Antibody substitutions against a Sulfitobacter DUF1320 protein

The target is a DUF1320 domain-containing protein from Sulfitobacter: MTYATVDDLKQTIPNRDLALLTDFDGAGDTVDDSRLEAALRDGTAEVNGMISKVVALPLDNPPDMLRVACRDIAIHRLYANAGRVTETQQKLRDAAMSYLRMIRDGKVSIGDSEGGAEVEASEGAMTIEGPERVFTRDSLRRF

The starting antibody Fv, numbered sequentially along each chain: VH: QVQLQESGPGLVAPSQSLSITCTVSGFSLTKSDVNWVRQPPGKGLEWLGMITNRGITYYNSALKSRLSISKDNSKSQVFLKMNSLHTDDTARYYCARTDDDGMDYWGQGTTLTVSS VL: DIVLTQSPASLSASVGETVTITCRASGNINGYLAWYQQKQGKSPQLLVYYGFILVDGVPSRFSGSGSGTQYSLKINSLQPDDFGSYYCQHTDDYPFTFGGGTKLEIK

Co-folded model of the target and the binder:
Amino acid sequence: MTYATVDDLKQTIPNRDLALLTDFDGAGDTVDDSRLEAALRDGTAEVNGMISKVVALPLDNPPDMLRVACRDIAIHRLYANAGRVTETQQKLRDAAMSYLRMIRDGKVSIGDSEGGAEVEASEGAMTIEGPERVFTRDSLRRF
Amino acid sequence: QVQLQESGPGLVAPSQSLSITCTVSGFSLTKSDVNWVRQPPGKGLEWLGMITNRGITYYNSALKSRLSISKDNSKSQVFLKMNSLHTDDTARYYCARTDDDGMDYWGQGTTLTVSS
Amino acid sequence: DIVLTQSPASLSASVGETVTITCRASGNINGYLAWYQQKQGKSPQLLVYYGFILVDGVPSRFSGSGSGTQYSLKINSLQPDDFGSYYCQHTDDYPFTFGGGTKLEIK
């Protein structure tokens, strides 16, 4: 089970890069979902490796911020495997790792919750301003 | 220090061809993409096309039949060619680097006047 | 091709005011929108990429926002150096396209 989906990746990676990031053989301009799925498994493993000492895994209702973190970690791995990480992808990964470190360090508490309740987070976590910010001050409060 | 500098003919007659050279320094053309953008006097910016770090080219859909972009990685040069010039092609022509999801370094631009 | 519609086309404002410039895309661009400033007689300068990420050295009074097809650039507490033209541009897919521009003039 992965925290994020192939559709999450497709809606976040720019359309110009989807086929390039998944077609290592150079066979065409088609998107290879198996490469996206592999990146999601790797991203999930990295999330679990960061949080396993402070939460019981698997989580029944993971907070949505874990989906966002896994998505951004997976995208970063796809770009790294293609030989070029952009400034955008690096900043989004750094924000994801900051969130996971707060969980590991006990500053954010998560666990199995009824009805998909969100994880509470401390105020003042670093954020990047922008549309639908995944690690904004408000989003980090819900950790 | 990243720099881009355009060099072109300045004045060209209609129906002739344009050739502009973008000379870059402070980065490698094998690691970055380069765009061409023009701006007619008093008007907005128009993307013309680009060449990727791997040498793949993409063009403005309306101008594609008249445009050719190429590069010489060893000379750190990118070339823009445009055929069948019209007076409407009078503009300032820029080259600009892309390393992230925007054009972070621009040349000063070179003015092309197409005049009969 | 994606068409970007900027509004307003021109805007007069005083130093110290807050202004907002908008950019609407004809289709979803998944956050891949950049904002540029161009001062009279100068080359454009990148301010914002990926909708909201500020380029290093750009003052924090600039901020980008939006998603999908609707994006905005906000400039708090205008300074004299902020007057000029502003352009949005998308990079989601080829061809890249620019908005028509917004001229910000001192009142």
């Amino acid at each position: 089970m992965t925290y994020a989906t192939v559709d999450d990746l497709k809606q976040t990676i720019p359309n110009r890069d989807l086929a390039l990031l998944t077609d290592f053989d150079g066979a065409g301009d088609t998107v290879d979902d198996s490469r996206l799925e592999a990146a999601l498994r790797d991203g999930t493993a990295e999330v679990n490796g960061m949080i396993s000492k402070v939460v019981a895994l698997p989580l029944d209702n993971p907070p949505d911020m874990l989906r966002v973190a896994c998505r951004d970690i997976a995208i970063h791995r796809l770009y790294a495997n293609a030989g070029r990480v952009t400034e955008t992808q690096q900043k989004l990964r750094d924000a994801a790792m900051s969130y996971l470190r707060m969980i590991r360090d006990g500053k954010v508490s998560i666990g199995d919750s009824e009805g998909g309740a969100e994880v509470e987070a401390s105020e003042g976590a670093m954020t990047i301003e922008g549309p639908e910010r995944v690690f904004t001050r408000d989003s980090l409060r819900r950790f | 220090q990243v720099q881009l500098q355009e060099s072109g003919p300045g004045l060209v007659a209609p129906s002739q061809s344009l050739s502009i050279t973008c000379t870059v320094s402070g980065f490698s053309l094998t690691k970055s993409d380069v765009n061409w953008v023009r701006q007619p006097p008093g008007k907005g910016l128009e993307w013309l096309g680009m060449i990727t770090n791997r040498g793949i080219t993409y063009y403005n859909s309306a101008l594609k039949s008249r445009l050719s972009i190429s590069k010489d990685n060893s000379k750190s040069q990118v070339f823009l060619k445009m055929n069948s010039l019209h007076t409407d092609d009078t503009a300032r022509y820029y080259c600009a680097r892309t390393d992230d999801d925007g054009m972070d370094y621009w040349g000063q631009g070179t003015t092309l006047t197409v005049s009969s | 091709d994606i068409v970007l519609t900027q509004s307003p086309a021109s805007l007069s404002a005083s130093v110290g005011e807050t202004v907002t410039i908008t950019c609407r895309a004809s289709g979803n661009i998944n956050g891949y929108l950049a904002w540029y400033q161009q001062k009279q007689g100068k080359s454009p300068q990148l301010l914002v990429y990926y909708g909201f990420i500020l380029v290093d050295g750009v003052p924090s009074r600039f901020s980008g926002s939006g998603s999908g097809t609707q994006y905005s650039l906000k400039i708090n507490s205008l300074q004299p150096d902020d007057f000029g033209s502003y352009y949005c541009q998308h990079t989601d897919d080829y061809p890249f396209t620019f908005g028509g521009g917004t001229k910000l003039e001192i009142k």

All structures and binding effects here are computed predictions, not experimental measurements.

Round 1 tries H:K31Y/L:F52Y/L:D56E/L:T91E, and predicted affinity decreases. (H: and L: mark the antibody's heavy and light chains; unprefixed residues are the target's.) In CDR-L3, L:Glu91 keeps the threonine's backbone hydrogen bond to Arg16. In CDR-L2, L:Tyr52 grazes Pro131 and position 56 loses a faint touch on Lys91, while H:Tyr31 in CDR-H1 finds no partner. The antibody shifts, gaining contacts with Arg84, Leu20 and Phe24 but losing those that H:Asp101, L:Tyr49 and L:Tyr50 made with Thr88, possibly a poor trade. The starting design remains the running best.

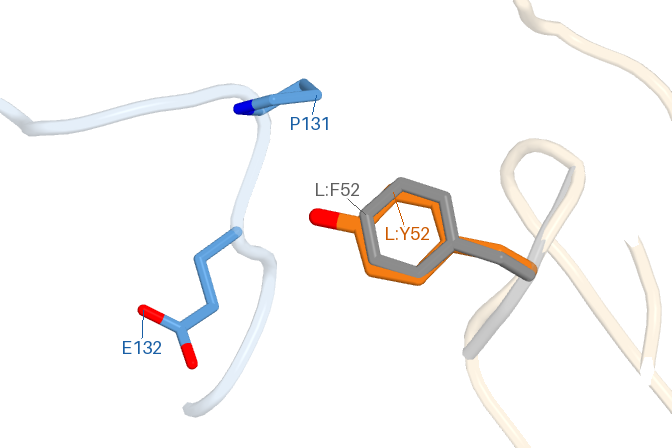
L:F52Y near Pro131 and Glu132, with the old binder laid onto the new pose; the old side chain is gray, the new one orange and the target blue. Throughout, dashed lines are the polar contacts of just the one model drawn; the text follows the consensus of the predictions, so the two can differ.

Round 2, L:Y49T/L:F52L/L:D56R/L:D92T, scores below the running best. Threonine is too short to reproduce the packing of framework residue L:Tyr49 against Glu87 and Thr88. In CDR-L3, L:Thr92 retains the backbone hydrogen bonds to Asn15 and Arg16 but gives up the aspartate's further bonding and packing at Asn15. L:Leu52 makes no steady contact, and L:Arg56 meets Arg141 in a different pose, apparently without making up for these losses.

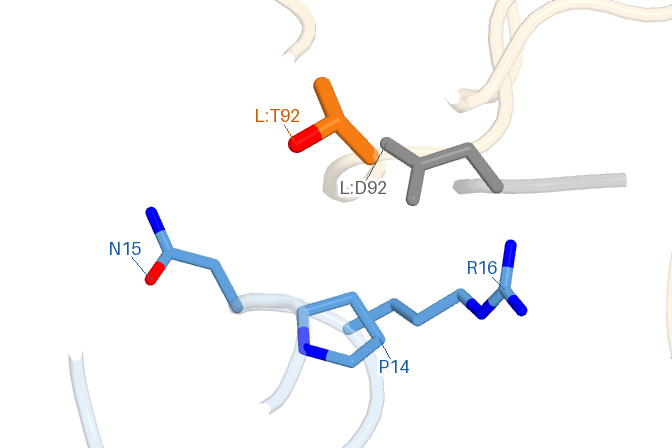
L:D92T with Pro14, Asn15 and Arg16.

In round 3, H:D99G/H:D101Y is expected to reduce affinity greatly, and no reliable complex emerges. Both positions lie in CDR-H3. H:Asp99 only brushes Arg84 and Thr86, whereas H:Asp101 forms a salt bridge with Arg16 and a hydrogen bond with Thr88. Tyrosine cannot supply that negative charge, a likely cost, though glycine may also loosen the loop.

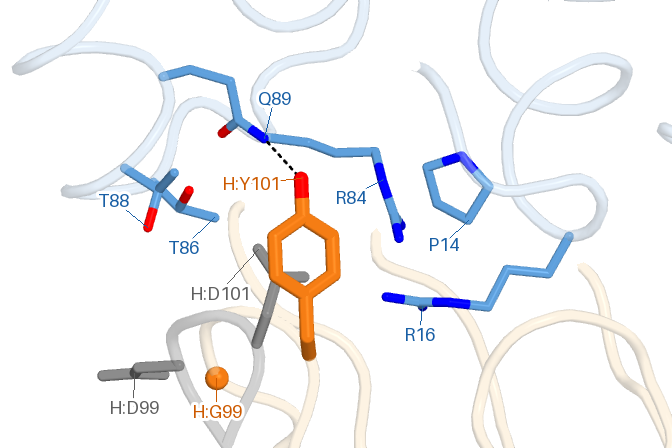
H:D101Y and H:D99G with Arg16, Arg84, Thr86 and Thr88.

With H:S32Q/L:T91G in round 4, predicted affinity decreases. Position 32 in CDR-H1 has no steady target contact before or after, and L:Gly91 keeps the backbone bond to Arg16. The contacts do not explain the result, although glycine might make CDR-L3 more flexible.

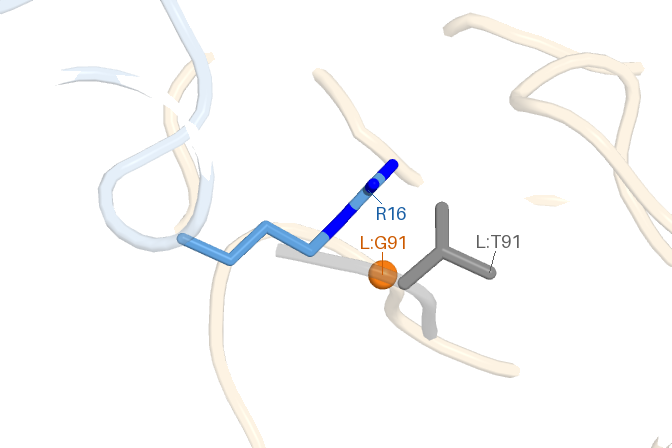
L:T91G beside Arg16.

Round 5 brings H:R54K/H:D99N/L:Y50Q/L:Y94W, which scores below the running best. In CDR-L3, L:Trp94 packs against Arg16 as tyrosine did, and H:Lys54 in CDR-H2 still just reaches Ala82. The pose is different, however: H:Asn99 loses the aspartate's light contacts, and L:Gln50 in CDR-L2 no longer rests on Thr88 and Leu92. A flexible amide is probably a poor replacement for a ring on these methyl-bearing side chains.

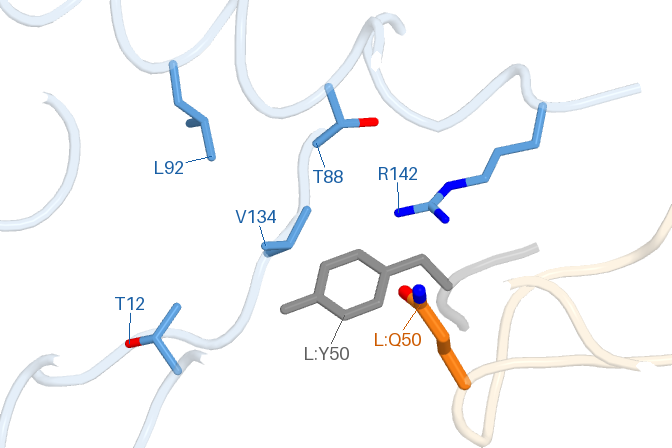
L:Y50Q with Thr12, Thr88 and Leu92.

The round 6 variant, H:K31R/L:F52D/L:T91I/L:F96Y, scores far below the running best and cannot be placed reliably. H:Lys31 and L:Phe52 had no steady contacts, but L:Thr91 and L:Phe96 both meet Arg16 from CDR-L3. A larger side chain and an added hydroxyl might crowd that arginine, though the substitutions cannot be judged separately.

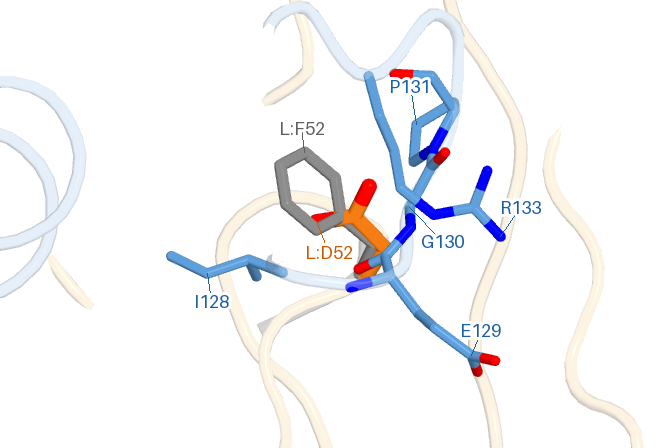
L:F52D laid onto the earlier pose, near Glu129, Pro131 and Arg133.

For H:D101L/L:Y32W in round 7, predicted affinity decreases sharply, with no dependable pose. Leucine can form neither the salt bridge to Arg16 nor the hydrogen bond to Thr88. In CDR-L1, L:Tyr32 lies against Pro14 and hydrogen-bonds to the Thr12 backbone; tryptophan stays aromatic but is bulkier and lacks the hydroxyl. Either change could be responsible.

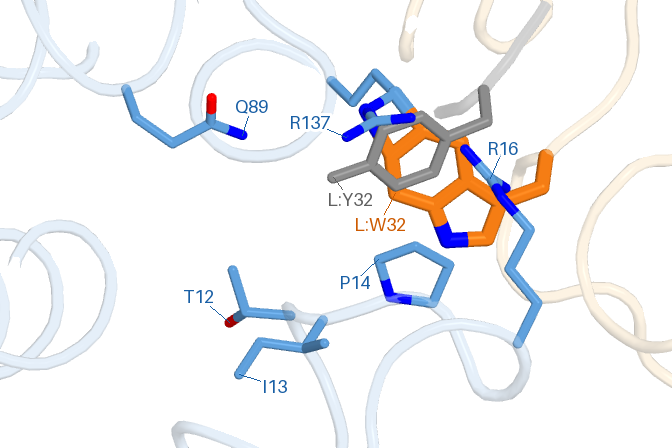
L:Y32W with Thr12, Pro14, Arg16 and Gln89.

Round 8 tests H:R54H/L:D92N, which is expected to reduce affinity. H:His54 gains a hydrogen bond to the Ala82 backbone, while L:Asn92 keeps its bonds to the target backbone but loses the packing and side-chain bond with Asn15. The antibody shifts, forming new bonds to Arg84 and Arg16. H:Asp100 replaces H:Asp101 as the partner of Thr88, and L:Tyr49 and L:Tyr50 come off that threonine. The lost packing may outweigh the added bonds.

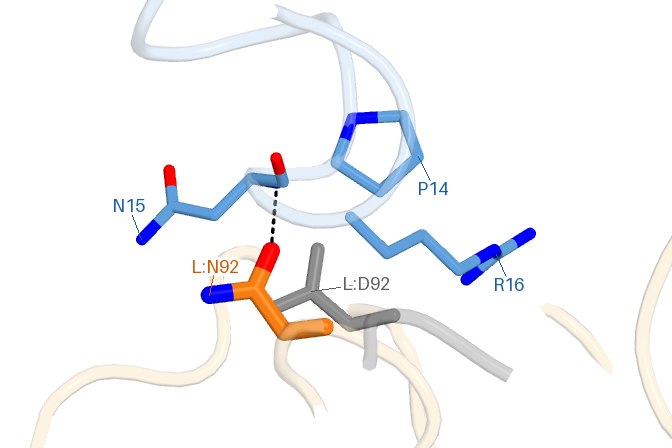
L:D92N with Pro14, Asn15 and Arg16.

In round 9, H:D101Y/L:D92S scores far below the running best, without a credible complex. The pair removes the charge facing Arg16 and shortens the side chain holding Asn15. Every variant lacking H:Asp101 has fared this poorly, which suggests that the salt bridge matters, though each carried a second substitution.

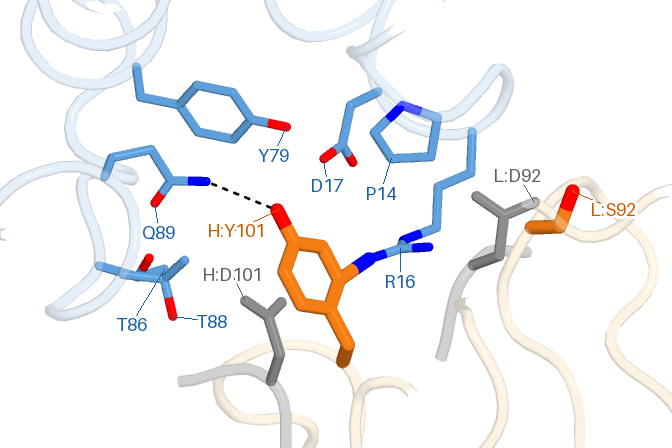
H:D101Y and L:D92S with Pro14, Arg16 and Thr88.

Round 10 combines H:S32D/L:Y32V/L:Y49W/L:I53T, and predicted affinity decreases steeply, leaving the pose uncertain. H:Ser32 had no steady partner, but the other positions all touched the target. Valine removes the ring and hydroxyl used at Pro14 and Thr12, tryptophan adds bulk beside Glu87 and Thr88, and threonine trims the CDR-L2 isoleucine lying against Lys91. Disturbing both patches together may be too much.

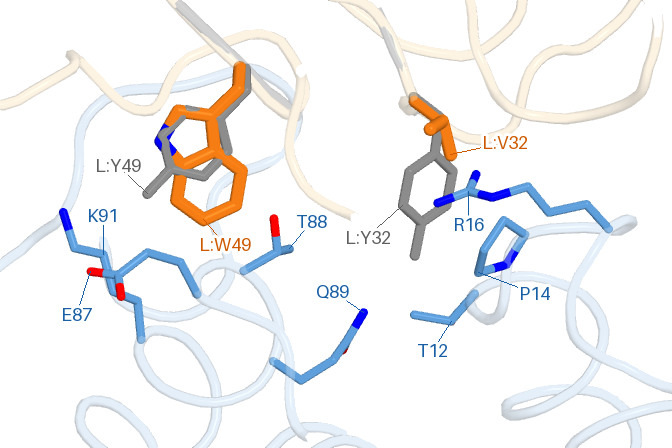
L:Y32V and L:Y49W laid onto the earlier pose, with Thr12, Pro14, Glu87 and Thr88.

The CDR-L2 pair L:G51R/L:I53S, in round 11, is expected to reduce affinity. L:Arg51 only skims Thr12 and Leu92, where glycine made no contact, and L:Ser53 loses the packing on Lys91. Lysine's hydrocarbon stem probably suits a nonpolar neighbor better. As the pose shifts, L:Tyr49 leaves Thr88, L:Tyr50 leaves Leu92, and the Thr88 bond again passes from H:Asp101 to H:Asp100.

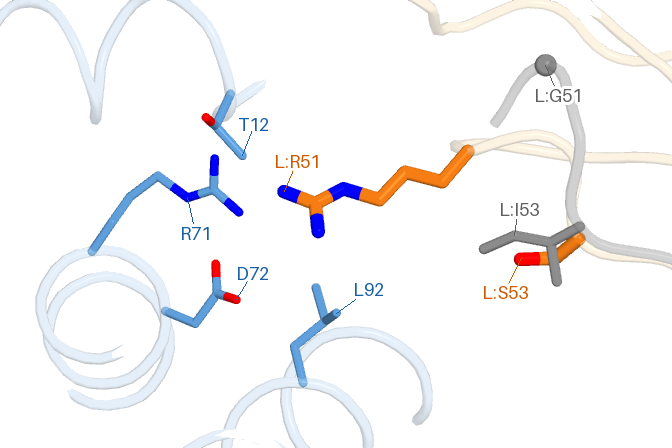
L:G51R and L:I53S near Thr12 and Leu92, with the old binder laid onto the new pose.

Round 12 tries L:F52Y/L:T91V, and predicted affinity increases. L:Tyr52 lightly touches Leu92, and L:Val91 preserves the backbone bond to Arg16. Valine has threonine's branched shape without its hydroxyl, and may fit where glutamate, glycine and isoleucine did not, but neither substitution is tested alone. The contacts explain little, and H:Asp100 even comes close to the like-charged Glu87. Both substitutions enter the running best.

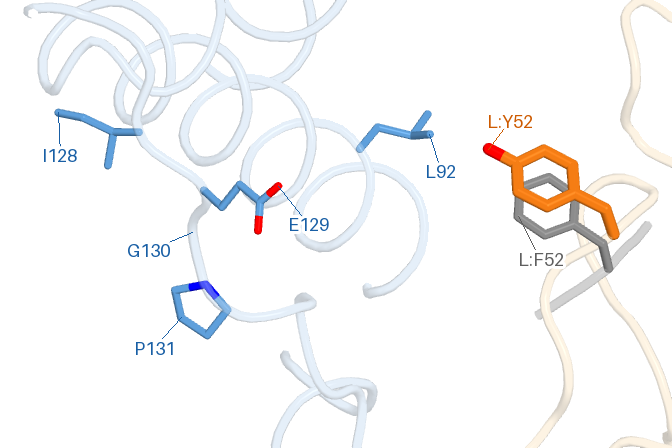
L:F52Y with Leu92, Glu129 and Pro131.

In round 13, H:N53W/L:N30K scores above the running best. In CDR-H2, H:Trp53 packs against Arg84, which asparagine hardly reached; a broad indole ring suits arginine's flat, charged end. In CDR-L1, L:Lys30 keeps the packing on Gln11 and adds hydrogen bonds to Asn15 and the backbones of Lys10 and Ile13. Carbonyls exposed at the end of a helix are natural partners for lysine's amino group. The pose shifts, either gain may contribute, and both substitutions are carried forward.

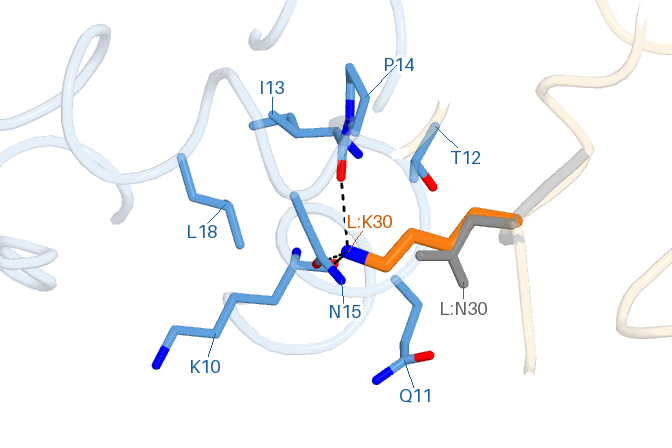
L:N30K with Lys10, Gln11, Ile13 and Asn15, with the old binder laid onto the new pose.

With H:R54D/L:K30S in round 14, predicted affinity decreases. The pose moves, and H:Asp54 loses the arginine's slight contact with Leu20. L:Ser30 bonds to the Gln11 backbone but gives up the lysine's wider network, consistent with a need for length and positive charge here. The round 13 design stays the running best.

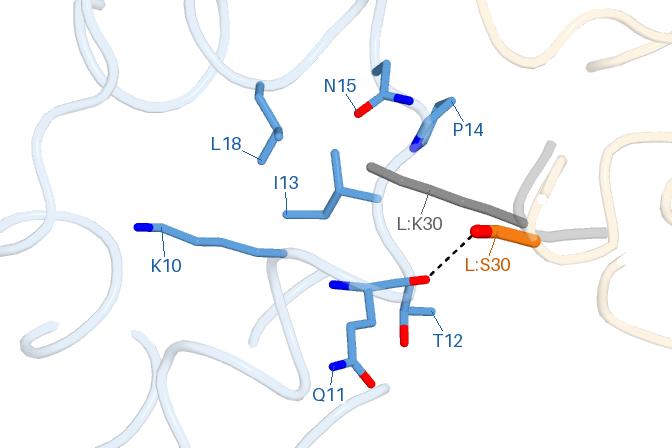
L:K30S with Lys10, Gln11, Ile13 and Asn15.

Round 15, H:R54H/L:Y49F/L:Y50F/L:I53T, is expected to reduce affinity. H:His54 still grazes Leu20, but all the substituted light-chain residues lose their hold on Thr88, Lys91 and Leu92. The shift also separates H:Asp100 from Glu87, H:Asp101 from Thr88, and L:Tyr32 from Gln89, with which it had gained a hydrogen bond. Rings alone may not suffice at positions 49 and 50, although L:I53T could also account for the loss.

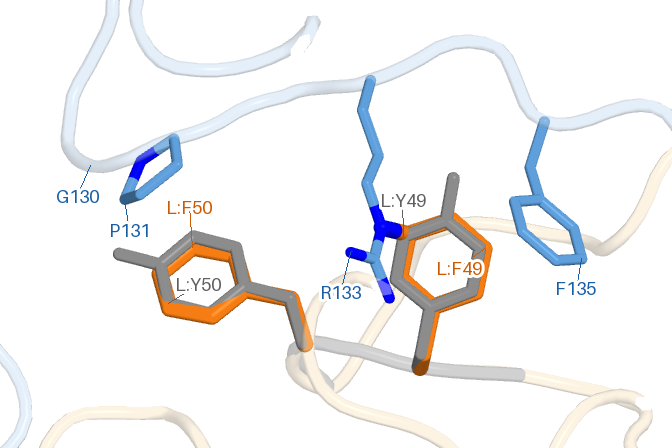
L:Y50F and L:Y49F near Pro131, Arg133 and Phe135, with the old binder laid onto the new pose.

In round 16, L:K30G/L:Y32W/L:Y49L/L:Y94D scores far below the running best and yields no trustworthy pose. It removes the lysine's bonding network along with the tyrosines that meet Pro14, Thr88 and Arg16. Aspartate at position 94 could in principle pair with Arg16, but any such benefit is hidden among the other changes.

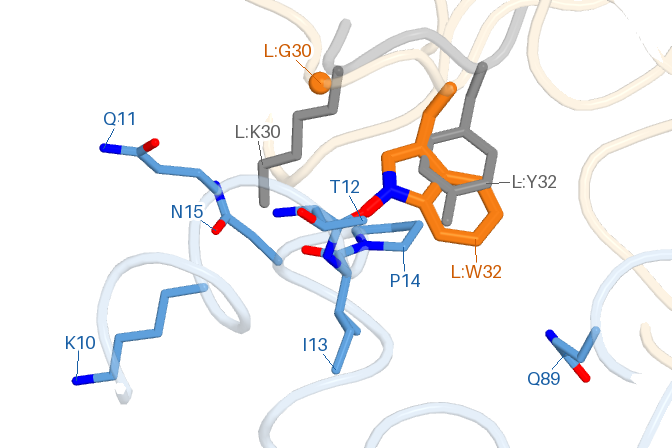
L:Y32W and L:K30G with Lys10, Thr12, Pro14, Asn15 and Gln89.

Round 17 introduces H:D100N/L:G31R/L:I53L/L:D92Q, which is expected to enhance affinity. In CDR-H3, H:Asn100 still packs against Glu87 but without a negative charge, plausibly relieving repulsion. L:Leu53 touches Thr88 as well as Lys91. L:Gln92 keeps all the aspartate's contacts with Asn15 and Arg16, so these do not require a charge, and L:Arg31 in CDR-L1 has no steady partner. The substitutions are kept together, and none can be credited alone.

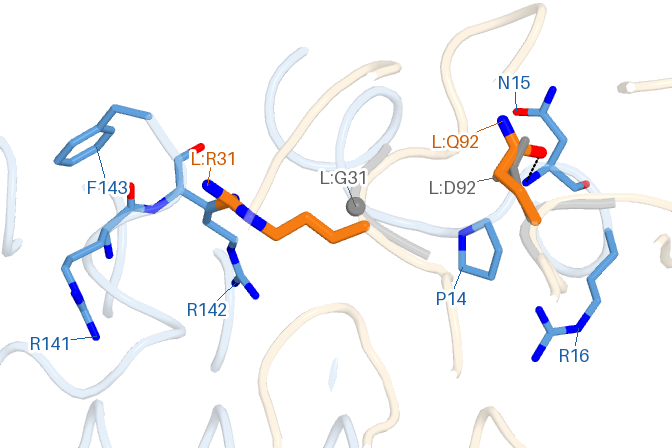
L:D92Q and L:G31R with Asn15, Arg16 and Arg141 to Phe143.

The best design overall combines the substitutions of rounds 12, 13 and 17, and scores far above the start with a confidently modelled interface: VH: QVQLQESGPGLVAPSQSLSITCTVSGFSLTKSDVNWVRQPPGKGLEWLGMITWRGITYYNSALKSRLSISKDNSKSQVFLKMNSLHTDDTARYYCARTDNDGMDYWGQGTTLTVSS VL: DIVLTQSPASLSASVGETVTITCRASGNIKRYLAWYQQKQGKSPQLLVYYGYLLVDGVPSRFSGSGSGTQYSLKINSLQPDDFGSYYCQHVQDYPFTFGGGTKLEIK

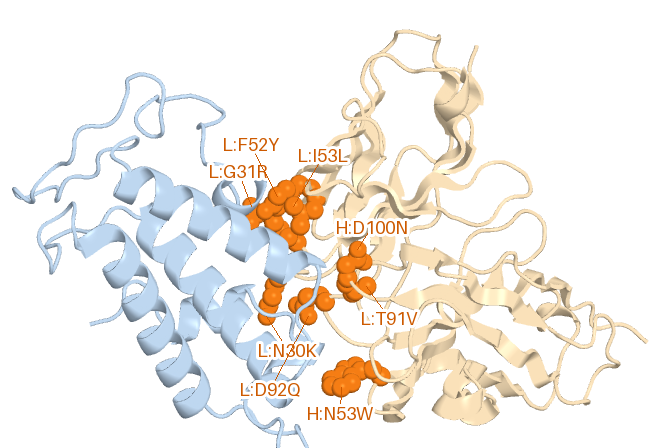
The whole final complex, with the target pale blue, the binder pale orange and side chains that differ from the start as orange spheres.

The predictions favor a binder that holds two stretches of this target together. Along Lys10 to Arg16, they favor aspartate at H:101 for the Arg16 salt bridge, aromatic rings at L:94 and L:96, and compact valine at L:91. L:Tyr32 covers Pro14 and bonds to Thr12, L:Lys30 reaches the backbone carbonyls, and glutamine or aspartate at L:92 engages Asn15.

Along Arg84 to Leu92, they favor tryptophan at H:53 against Arg84, neutral asparagine at H:100 beside Glu87, tyrosines at L:49 and L:50 around Thr88, and leucine or isoleucine at L:53 against Lys91. In the final model, the unchanged H:Asp33 and L:Asp56 add salt bridges to Arg84 and Lys91. Since substitutions were always tried in groups, these preferences are inferences. The predictions argue against replacing H:Asp101 or the contacting tyrosines, putting small side chains at L:30, L:53 or L:92, and gaining peripheral contacts at the expense of the packing on Thr88.